Side-chain substitutions in a nanobody against PhnH

The starting design was a nanobody of 113 residues, modelled against the phosphonate C-P lyase system protein PhnH from Hahellaceae. Every structure and every verdict on binding came from a computed assessment of the interface, not from measurement.

Target sequence: MNTMVSGLQDASTQAQQIFRNILGAMAEPGRLFQLDKLDGPAGLNSATWQSCLALADLDTNIWIEPAVRTPQALDALRFHTGCRYTEQAEDADFAIASSNLSTPLSTFKQGSDEYPDRSCTLIVQVSDLTRGQRLRLTGPGIQSERTITIADISPDWVAQLQFNRKAFPCGIDLILTSGELLMALPRTTQITLINECASKETTCTSQ

Starting design: EVQLVESGGGVVQPGGSLRLSCVASRITGSLEIAAWYRQTPGNQRDWLATILRGDRTEYADSVKGRFTVSRDNAKNTVYLQMNSLRPEDTALYYCRDFSYQYWGQGTLVTVSS

Here is the predicted structure of the unmutated complex.
């Protein structure tokens, strides 16, 4: 039988805390934040679910990549947030996807020069934020550089993020999630692949 | 000016034990989410273990049951207890903080007779 997943027990306080974590993640890209554990509907990890509970409302259009879309997730989102589901990625205010998303990032709402904030926020569920390909981040909110890892990403994804940055002030902002962990990659963040140890002195043979 | 400093590496016989430490200097709040990795020349860094808030832990299959990650928040320190060491555990061991994405310099562990 289908069951409705629980929302926030103390919605006012918990939503504020989740929102502060997301703001912190956007202000300092690549910092990893751990939310309290809250089981989401099938298809949505804990951090994705909580992000939706804190950010989505009656005026929010949500798109979900078919590969992670479930009837339980659609029902839970409508019940707890009142948001609208859209089948058109280009209409979404929030989009939820996996790291295997084939839709180009340019498909989502990019904003305009006059209203760059009228853009999509893309939540990407990745398999792991504590291991995987090392990436170097620079830009606003980063003191000099920050090195992160993301599991199971392709060079094409990195290239699309780099292209997204070049569209500033237009573009989209990303929230990356794994379990109850989240980080943000705003459109202003420069991202580069880090070569593996054998090709870089600072990581393997540097002394 | 925040640094992660690993210590406790050294030479140990197969079957032996070592305890690695990772200390975050000069800033509170780091190491709330932390992990250990190891690396051999010519290879990518291998993830070994992660510790989350609430002391929830995850381990790579290759070390599960032999390695234990733990934390002392009062000392801003994360530990890796390594038991039943094998020659293939020889590597440079790195600590990482996720809250601010700091990486340590590494401490060398050599397992040989």
């Amino acid at each position: 039988m289908n069951t409705m997943v629980s929302g926030l027990q103390d919605a006012s306080t918990q939503a504020q805390q989740i929102f502060r974590n997301i703001l912190g993640a956007m202000a300092e890209p690549g910092r990893l934040f751990q939310l309290d554990k809250l089981d989401g509907p099938a298809g949505l990890n804990s951090a994705t679910w909580q992000s939706c509970l804190a950010l989505a409302d009656l005026d929010t259009n949500i798109w979900i990549e078919p590969a992670v879309r479930t009837p339980q997730a659609l029902d839970a989102l409508r019940f707890h947030t009142g948001c609208r589901y859209t089948e058109q990625a280009e209409d979404a205010d929030f989009a939820i996807a996996s790291s295997n998303l084939s839709t180009p990032l340019s498909t989502f709402k990019q904003g305009s020069d006059e209203y760059p904030d009228r853009s999509c926020t893309l939540i990407v569920q990745v398999s792991d934020l504590t291991r995987g390909q090392r990436l170097r981040l620079t830009g606003p909110g980063i003191q000099s550089e920050r090195t992160i890892t993301i599991a199971d990403i392709s060079p094409d994804w990195v290239a699309q993020l780099q292209f997204n940055r070049k569209a500033f002030p237009c573009g989209i902002d990303l929230i990356l999630t794994s379990g109850e962990l989240l980080m943000a990659l705003p459109r202003t963040t420069q991202i580069t692949l880090i070569n593996e140890c054998a090709s870089k002195e600072t990581t393997c043979t540097s002394q | 000016e925040v640094q992660l400093v690993e210590s406790g590496g050294g030479v140990v016989q197969p079957g032996g034990s070592l305890r690695l430490s990772c200390v975050a200097s000069r800033i509170t709040g780091s190491l709330e989410i932390a992990a250990w990795y190891r690396q051999t020349p010519g290879n990518q860094r291998d993830w070994l273990a992660t510790i989350l808030r609430g002391d929830r832990t995850e381990y790579a299959d290759s070390v599960k049951g032999r390695f234990t990650v733990s934390r002392d928040n009062a000392k801003n320190t994360v530990y890796l207890q390594m038991n039943s060491l094998r020659p293939e555990d020889t590597a440079l061991y790195y600590c990482r903080d996720f809250s601010y994405q700091y990486w340590g310099q590494g401490t060398l562990v050599t397992v040989s007779s």

Numbering runs sequentially along each chain and follows no antibody scheme. All three binding loops, CDR1 to CDR3, met the target. In CDR1, Ile33 lay against target Leu32 and Gln34. In CDR2, Leu52 touched target Leu181, Arg53 hydrogen-bonded to target Gln34, and Arg56 formed a salt bridge with target Glu180. In CDR3, Arg96 hydrogen-bonded to target Thr130 and Thr149, Phe98 covered target Leu32 and Thr130, and Ser99 and Tyr100 met target Arg31. Framework residues, including Tyr37 and Trp103, widened the footprint. This design was the first running best.

1. Changing isoleucine 33 to phenylalanine in CDR1 intensified predicted engagement of the target. The ring kept the contacts with target Leu32 and Gln34 and also reached target Leu181, which binder Leu52 stopped touching. A larger hydrophobic side chain probably spanned the two target leucines better. The substitution was carried forward.

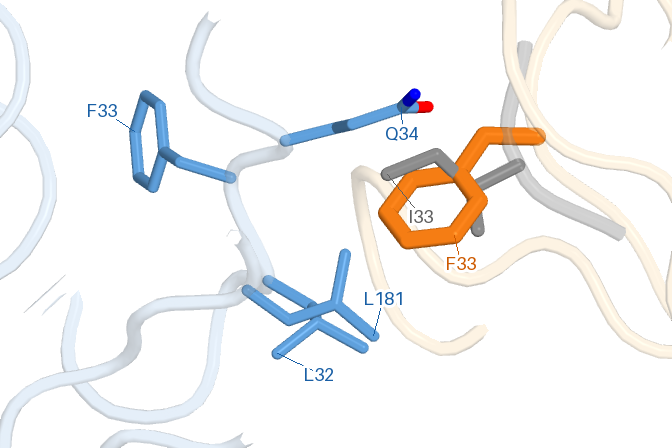
Isoleucine 33 to phenylalanine, with the old side chain gray, the new one orange, and the target's Leu32, Phe33, Gln34 and Leu181 blue. Here and below, any dashes link polar atoms that lie close in one sampled model; a bond that most other predictions lack is treated as absent in the text.

2. This candidate changed leucine 52 to phenylalanine in CDR2, with phenylalanine 98 to leucine and serine 99 to glycine in CDR3. With all three, affinity was predicted to rise. Phe52 touched target Gln34 and Leu181, where leucine had reached only Gln34. Leu98 still rested against target Leu32 and Thr130. The backbone hydrogen bond with target Leu32 passed from position 98 to Gly99, and the bond from Ser99 to target Arg31 disappeared. Fuller packing or a better-seated loop may have helped, but no substitution could be credited alone. All three were carried forward.

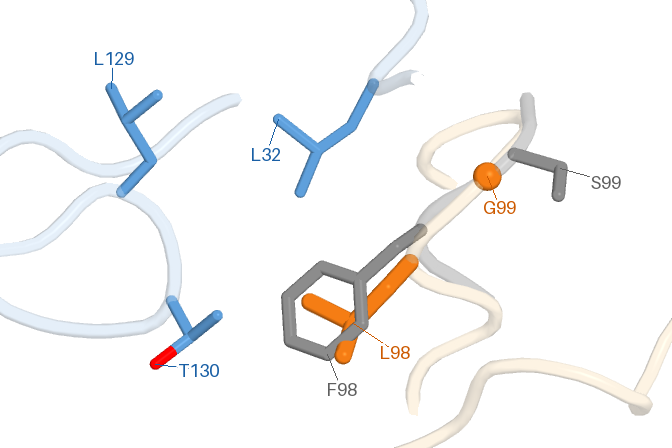
Phenylalanine 98 to leucine and serine 99 to glycine, beside target Leu32, Leu129 and Thr130.

3. By the model's reckoning, changing arginine 56 to histidine in CDR2 gave about as good a binder as the running best. The salt bridge with target Glu180 vanished, and histidine found no lasting partner. That charge pair apparently contributed little, as is common when water competes for the charges. Arg56 stayed.

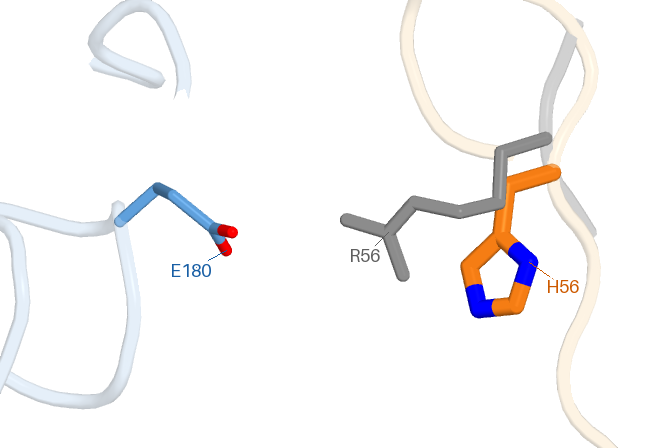
Arginine 56 to histidine, beside target Glu180.

4. With arginine 96 changed to phenylalanine in CDR3, modelled engagement waned sharply. Arginine had lain against target Thr149 and hydrogen-bonded both to it and to the backbone of target Thr130. The phenyl ring, unable to donate such bonds, held no steady contact. The binder shifted, its Tyr37 lost a bond to target Thr130, and its Gln44 left target Glu196. This suggested that Arg96 anchored the pose, and it was retained.

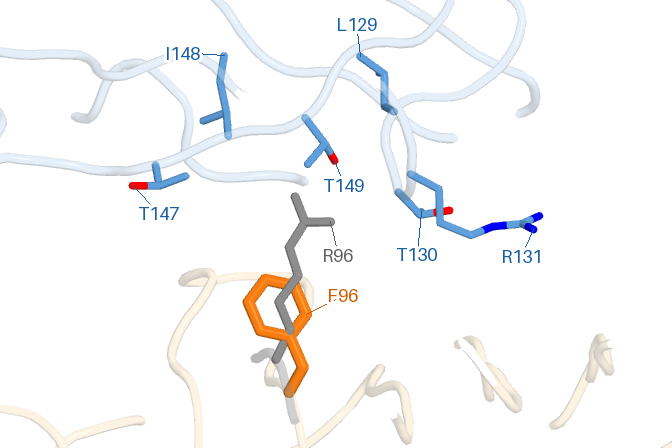
Arginine 96 to phenylalanine, with target Leu129 to Arg131 and Thr147 to Thr149.

5. Were the binder to change arginine 53 to tyrosine in CDR2, its affinity was expected to hold roughly steady. Both residues leaned on target Gln34 and hydrogen-bonded to it through their own backbone, an arrangement that seemed to need no positive charge. The running best was unchanged.

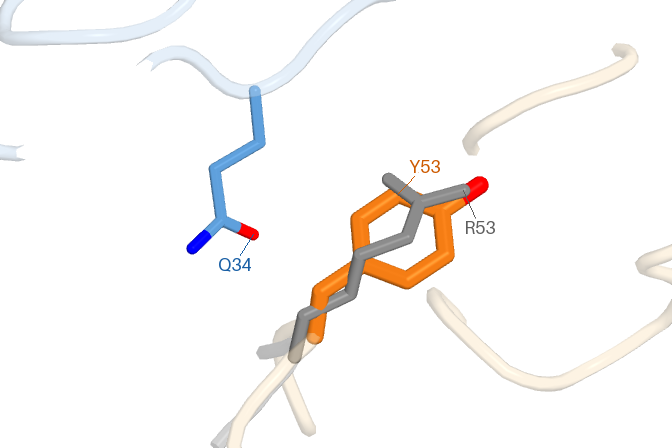
Arginine 53 to tyrosine, beside target Gln34.

6. The candidate combining phenylalanine 33 to isoleucine, phenylalanine 52 to lysine and glycine 99 to threonine was computed to bind more weakly than the running best. Positions 33 and 52 both lost target Leu181. Lys52 also left target Gln34 and paired with target Glu180, while Thr99 kept the backbone bond to target Leu32. The new salt bridge plausibly failed to repay the lost hydrophobic cover, though threonine may have had its own cost. None was kept.

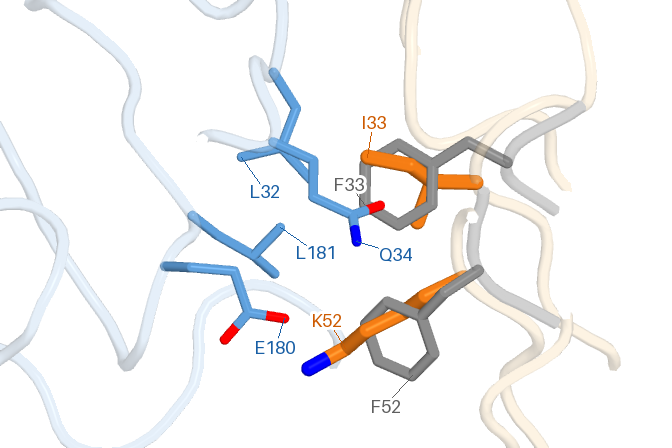
Phenylalanine 33 to isoleucine and phenylalanine 52 to lysine, with target Leu32, Gln34, Glu180 and Leu181.

7. After changing phenylalanine 33 to leucine, leucine 98 to glutamine and glycine 99 to asparagine, predicted engagement fell steeply. Leu33 no longer reached target Gln34, and polar Gln98 lost target Leu32. Asn99 added a hydrogen bond to the backbone of that leucine, but binder Trp103 came away from target Thr147 and Thr149. The disturbance thus extended to the framework, although its source could not be isolated. The candidate was set aside.

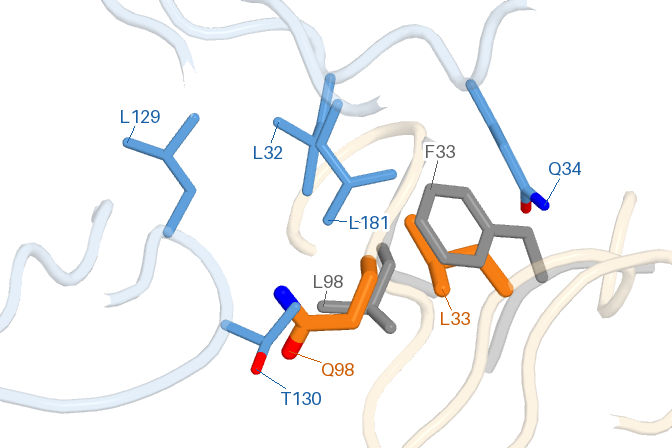
Phenylalanine 33 to leucine and leucine 98 to glutamine, with target Leu32, Gln34, Thr130 and Leu181.

8. If the binder changed only phenylalanine 33 to tyrosine, its affinity was predicted to fall. Tyrosine kept target Leu32 but lost target Gln34 and Leu181. The two side chains differ by just a hydroxyl, so this largely hydrophobic spot probably had no room or no partner for a polar tip. Phe33 stayed.

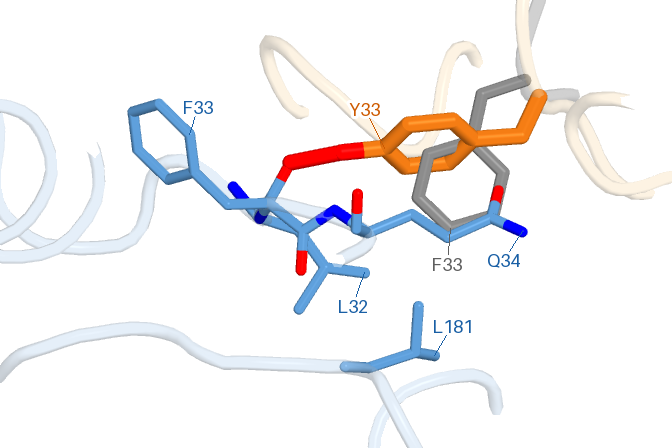
Phenylalanine 33 to tyrosine, with the target's Leu32, Phe33, Gln34 and Leu181.

9. Pairing phenylalanine 33 to tyrosine with arginine 53 to isoleucine gave, in the model, a weaker binder than the running best. Tyr33 again touched only target Leu32, whereas Ile53 preserved both the backbone bond and the packing with target Gln34. Tyrosine alone had produced a similar decline, making it the likelier cause. Neither was adopted.

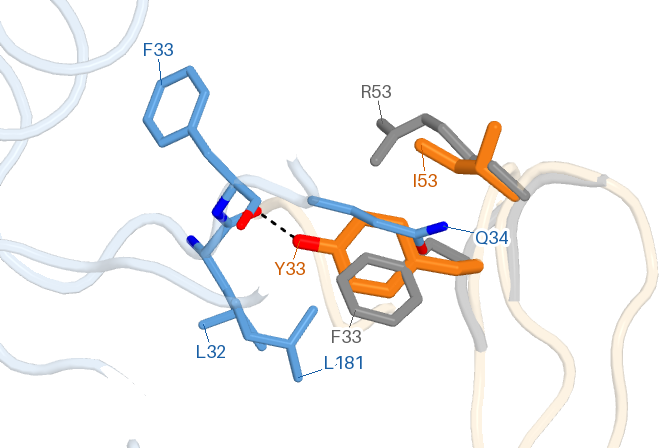
Phenylalanine 33 to tyrosine and arginine 53 to isoleucine, with the target's Leu32, Phe33, Gln34 and Leu181.

10. This candidate changed phenylalanine 33 to asparagine, arginine 56 to glycine and glycine 99 to histidine, and its predicted engagement weakened greatly. The binder could not be placed reliably, so there were no new contacts to explain the result. Removing the ring from target Leu32 and Leu181 and adding bulk at binder position 99 were both plausible causes. The running best stood.

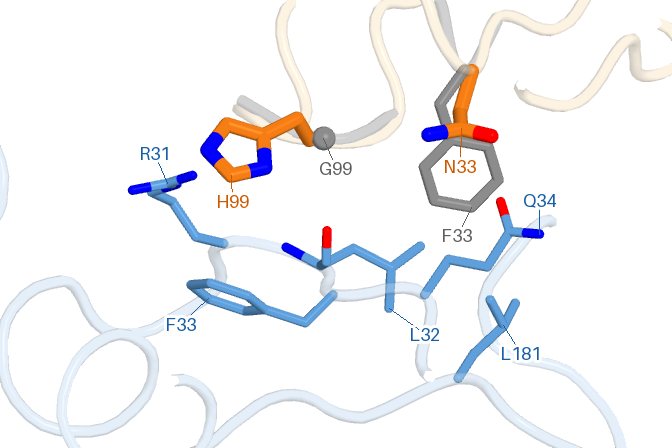
Phenylalanine 33 to asparagine and glycine 99 to histidine, laid onto the earlier design's pose beside the target's Arg31 to Gln34 and Leu181.

11. When the binder changed glycine 29 to phenylalanine in CDR1 and threonine 50 to asparagine in CDR2, its computed affinity rose. Thr50 had only grazed target Thr130, whereas Asn50 settled against it and made a hydrogen bond, probably helped by the longer reach of its amide. Position 29 had no persistent target contact before or after. The contacts pointed to Asn50, but neither substitution was tested alone. Both were carried forward.

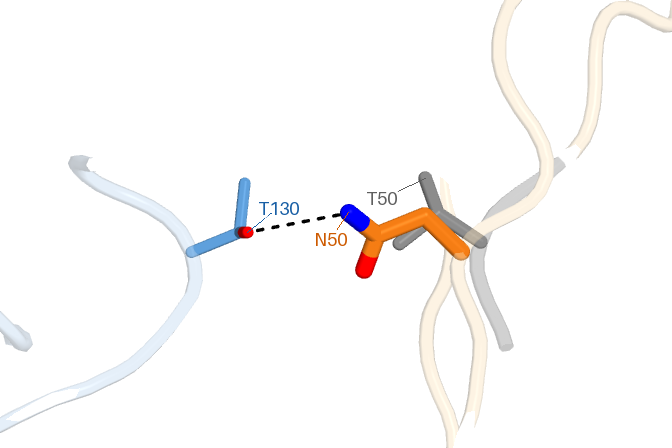
Threonine 50 to asparagine, beside target Thr130.

12. The model judged the candidate with threonine 28 to isoleucine, phenylalanine 33 to isoleucine and leucine 98 to aspartate a far weaker binder than the running best. Position 28 in CDR1 remained without a steady contact, Ile33 lost target Leu181, and Asp98 scarcely reached target Leu32 and Thr130. The pose moved, breaking the bonds from binder Tyr37 and Asn50 to target Thr130. New contacts, including a salt bridge from binder Arg53 to target Asp36, did not compensate. Placing a charge beside a target leucine was probably costly. None was kept.

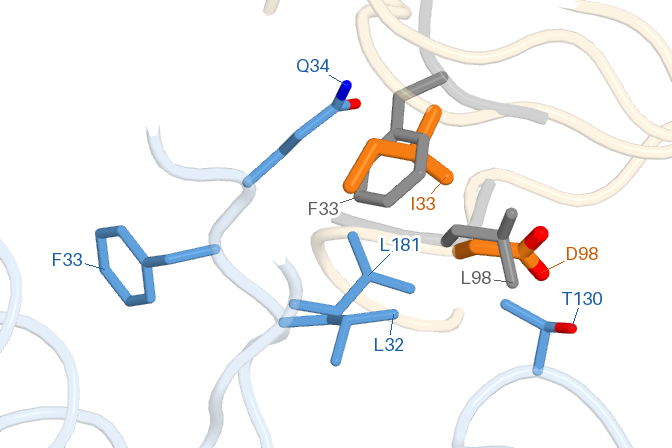
Phenylalanine 33 to isoleucine and leucine 98 to aspartate, with the target's Leu32 to Gln34, Thr130 and Leu181.

13. Changing arginine 96 to histidine and tyrosine 100 to aspartate, both in CDR3, greatly reduced predicted engagement. His96 lost the bonds to target Thr130 and Thr149, the binder shifted, and its Tyr37 again let go of target Thr130. Asp100 formed a salt bridge with target Arg31, to which tyrosine had hydrogen-bonded, but sat near the like charge of target Glu28. The resemblance to candidate 4 suggested that losing arginine was the main cost. Both substitutions were dropped.

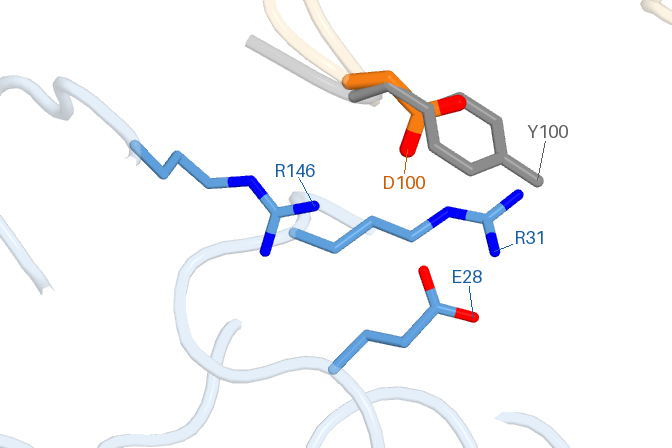
Tyrosine 100 to aspartate, with target Glu28, Arg31 and Arg146.

14. For a binder carrying arginine 53 to alanine and glycine 99 to threonine, affinity was expected to fall. Ala53 only brushed target Gln34 and lost its backbone bond there, and binder Phe33 also lost touch with that glutamine. Thr99 kept its backbone bond to target Leu32. Too little side chain at 53, too much at 99, or both could have been responsible. Neither was retained.

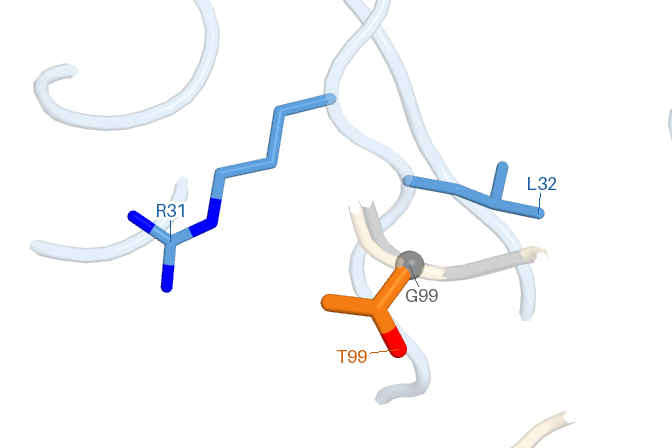
Glycine 99 to threonine, beside target Arg31 and Leu32.

15. By the model's estimate, changing leucine 98 to threonine made a far weaker binder than the running best. The shorter, more polar residue kept target Thr130 but lost target Leu32. Other contacts rearranged, with binder Phe33 leaving target Gln34 and binder Phe52 trading target Leu181 for Thr130. This single substitution supported the inference from candidates 7 and 12 that position 98 needed hydrophobic reach to target Leu32. Leu98 stayed.

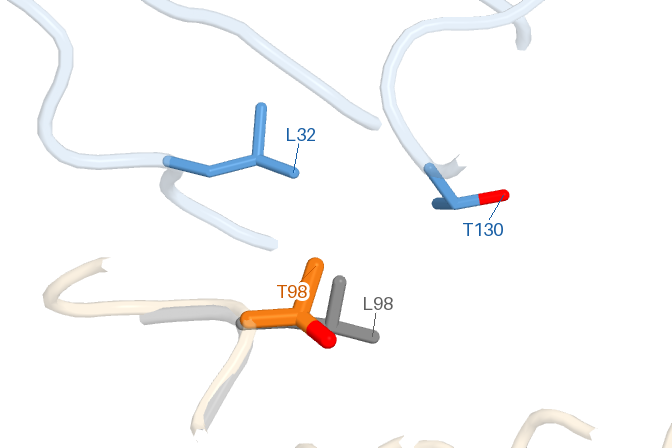
Leucine 98 to threonine, beside target Leu32 and Thr130.

16. With glycine 99 changed to asparagine, computed engagement dropped sharply. Asparagine kept the backbone bond to target Leu32 and even added hydrogen bonds to that residue and to target Arg31. Elsewhere, however, binder Leu98 left target Leu32, binder Asn50 lost its packing against target Thr130, and binder Trp103 lost its bond to target Thr147. Glycine's small size and backbone freedom may have let these residues seat properly, so that local gains came at a larger cost. Gly99 stayed.

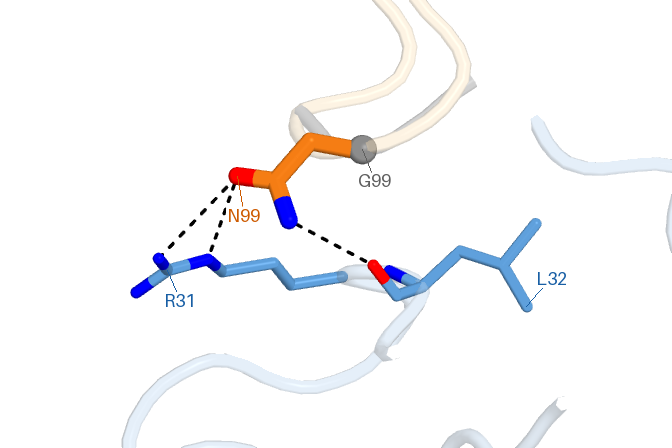
Glycine 99 to asparagine, beside target Arg31 and Leu32.

17. Were the binder to change tyrosine 100 to arginine, its affinity was predicted to stay about level. Tyrosine had rested on target Arg31 and hydrogen-bonded to it. Arginine instead formed a salt bridge with target Glu28 while approaching the positive charge of target Arg31, and the gains and losses appeared to cancel. Tyr100 stayed.

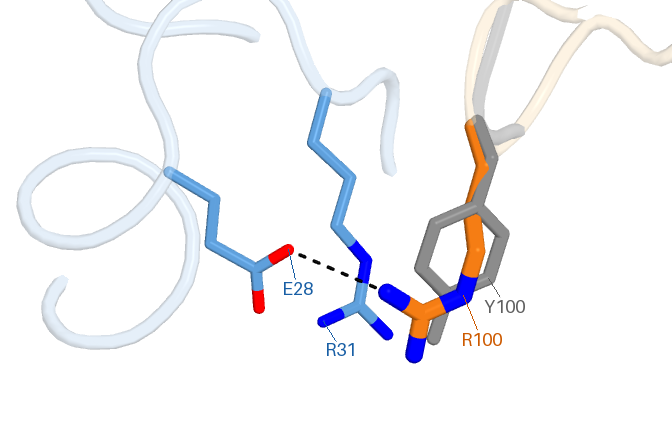
Tyrosine 100 to arginine, beside target Glu28 and Arg31.

The best design overall was candidate 11, which had a confidently modelled interface and was predicted to bind far better than the start. It differed from the start in carrying Phe29, Phe33, Asn50, Phe52, Leu98 and Gly99.

Final design: EVQLVESGGGVVQPGGSLRLSCVASRITFSLEFAAWYRQTPGNQRDWLANIFRGDRTEYADSVKGRFTVSRDNAKNTVYLQMNSLRPEDTALYYCRDLGYQYWGQGTLVTVSS

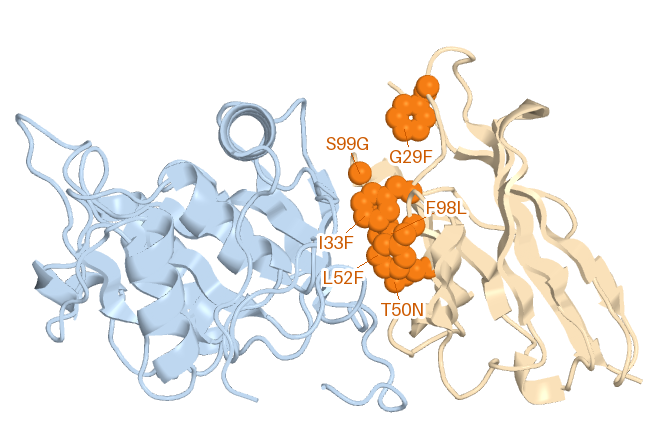
The whole final complex, with the target pale blue, the binder pale orange and the side chains that differ from the start as orange spheres.

The predictions favored hydrophobic cover over target Leu32 and Leu181. Phenylalanine served best at binder position 33, where both isoleucine and tyrosine did worse on their own. Leucine suited position 98, and every candidate with a polar or charged residue there fared far worse. Binder Phe52 extended this cover, although its benefit was never isolated.

Beside that patch, the predictions favored hydrogen bonds to target Thr130 and Thr149, above all from binder Arg96, with Tyr37 and probably Asn50 in support. They also favored glycine at binder position 99. Binder positions 53, 56 and 100 each tolerated a replacement, and no candidate that gained a salt bridge improved. The changes to avoid were replacing Arg96, adding polarity at 33 or 98, and enlarging Gly99, even when the new side chain offered extra hydrogen bonds.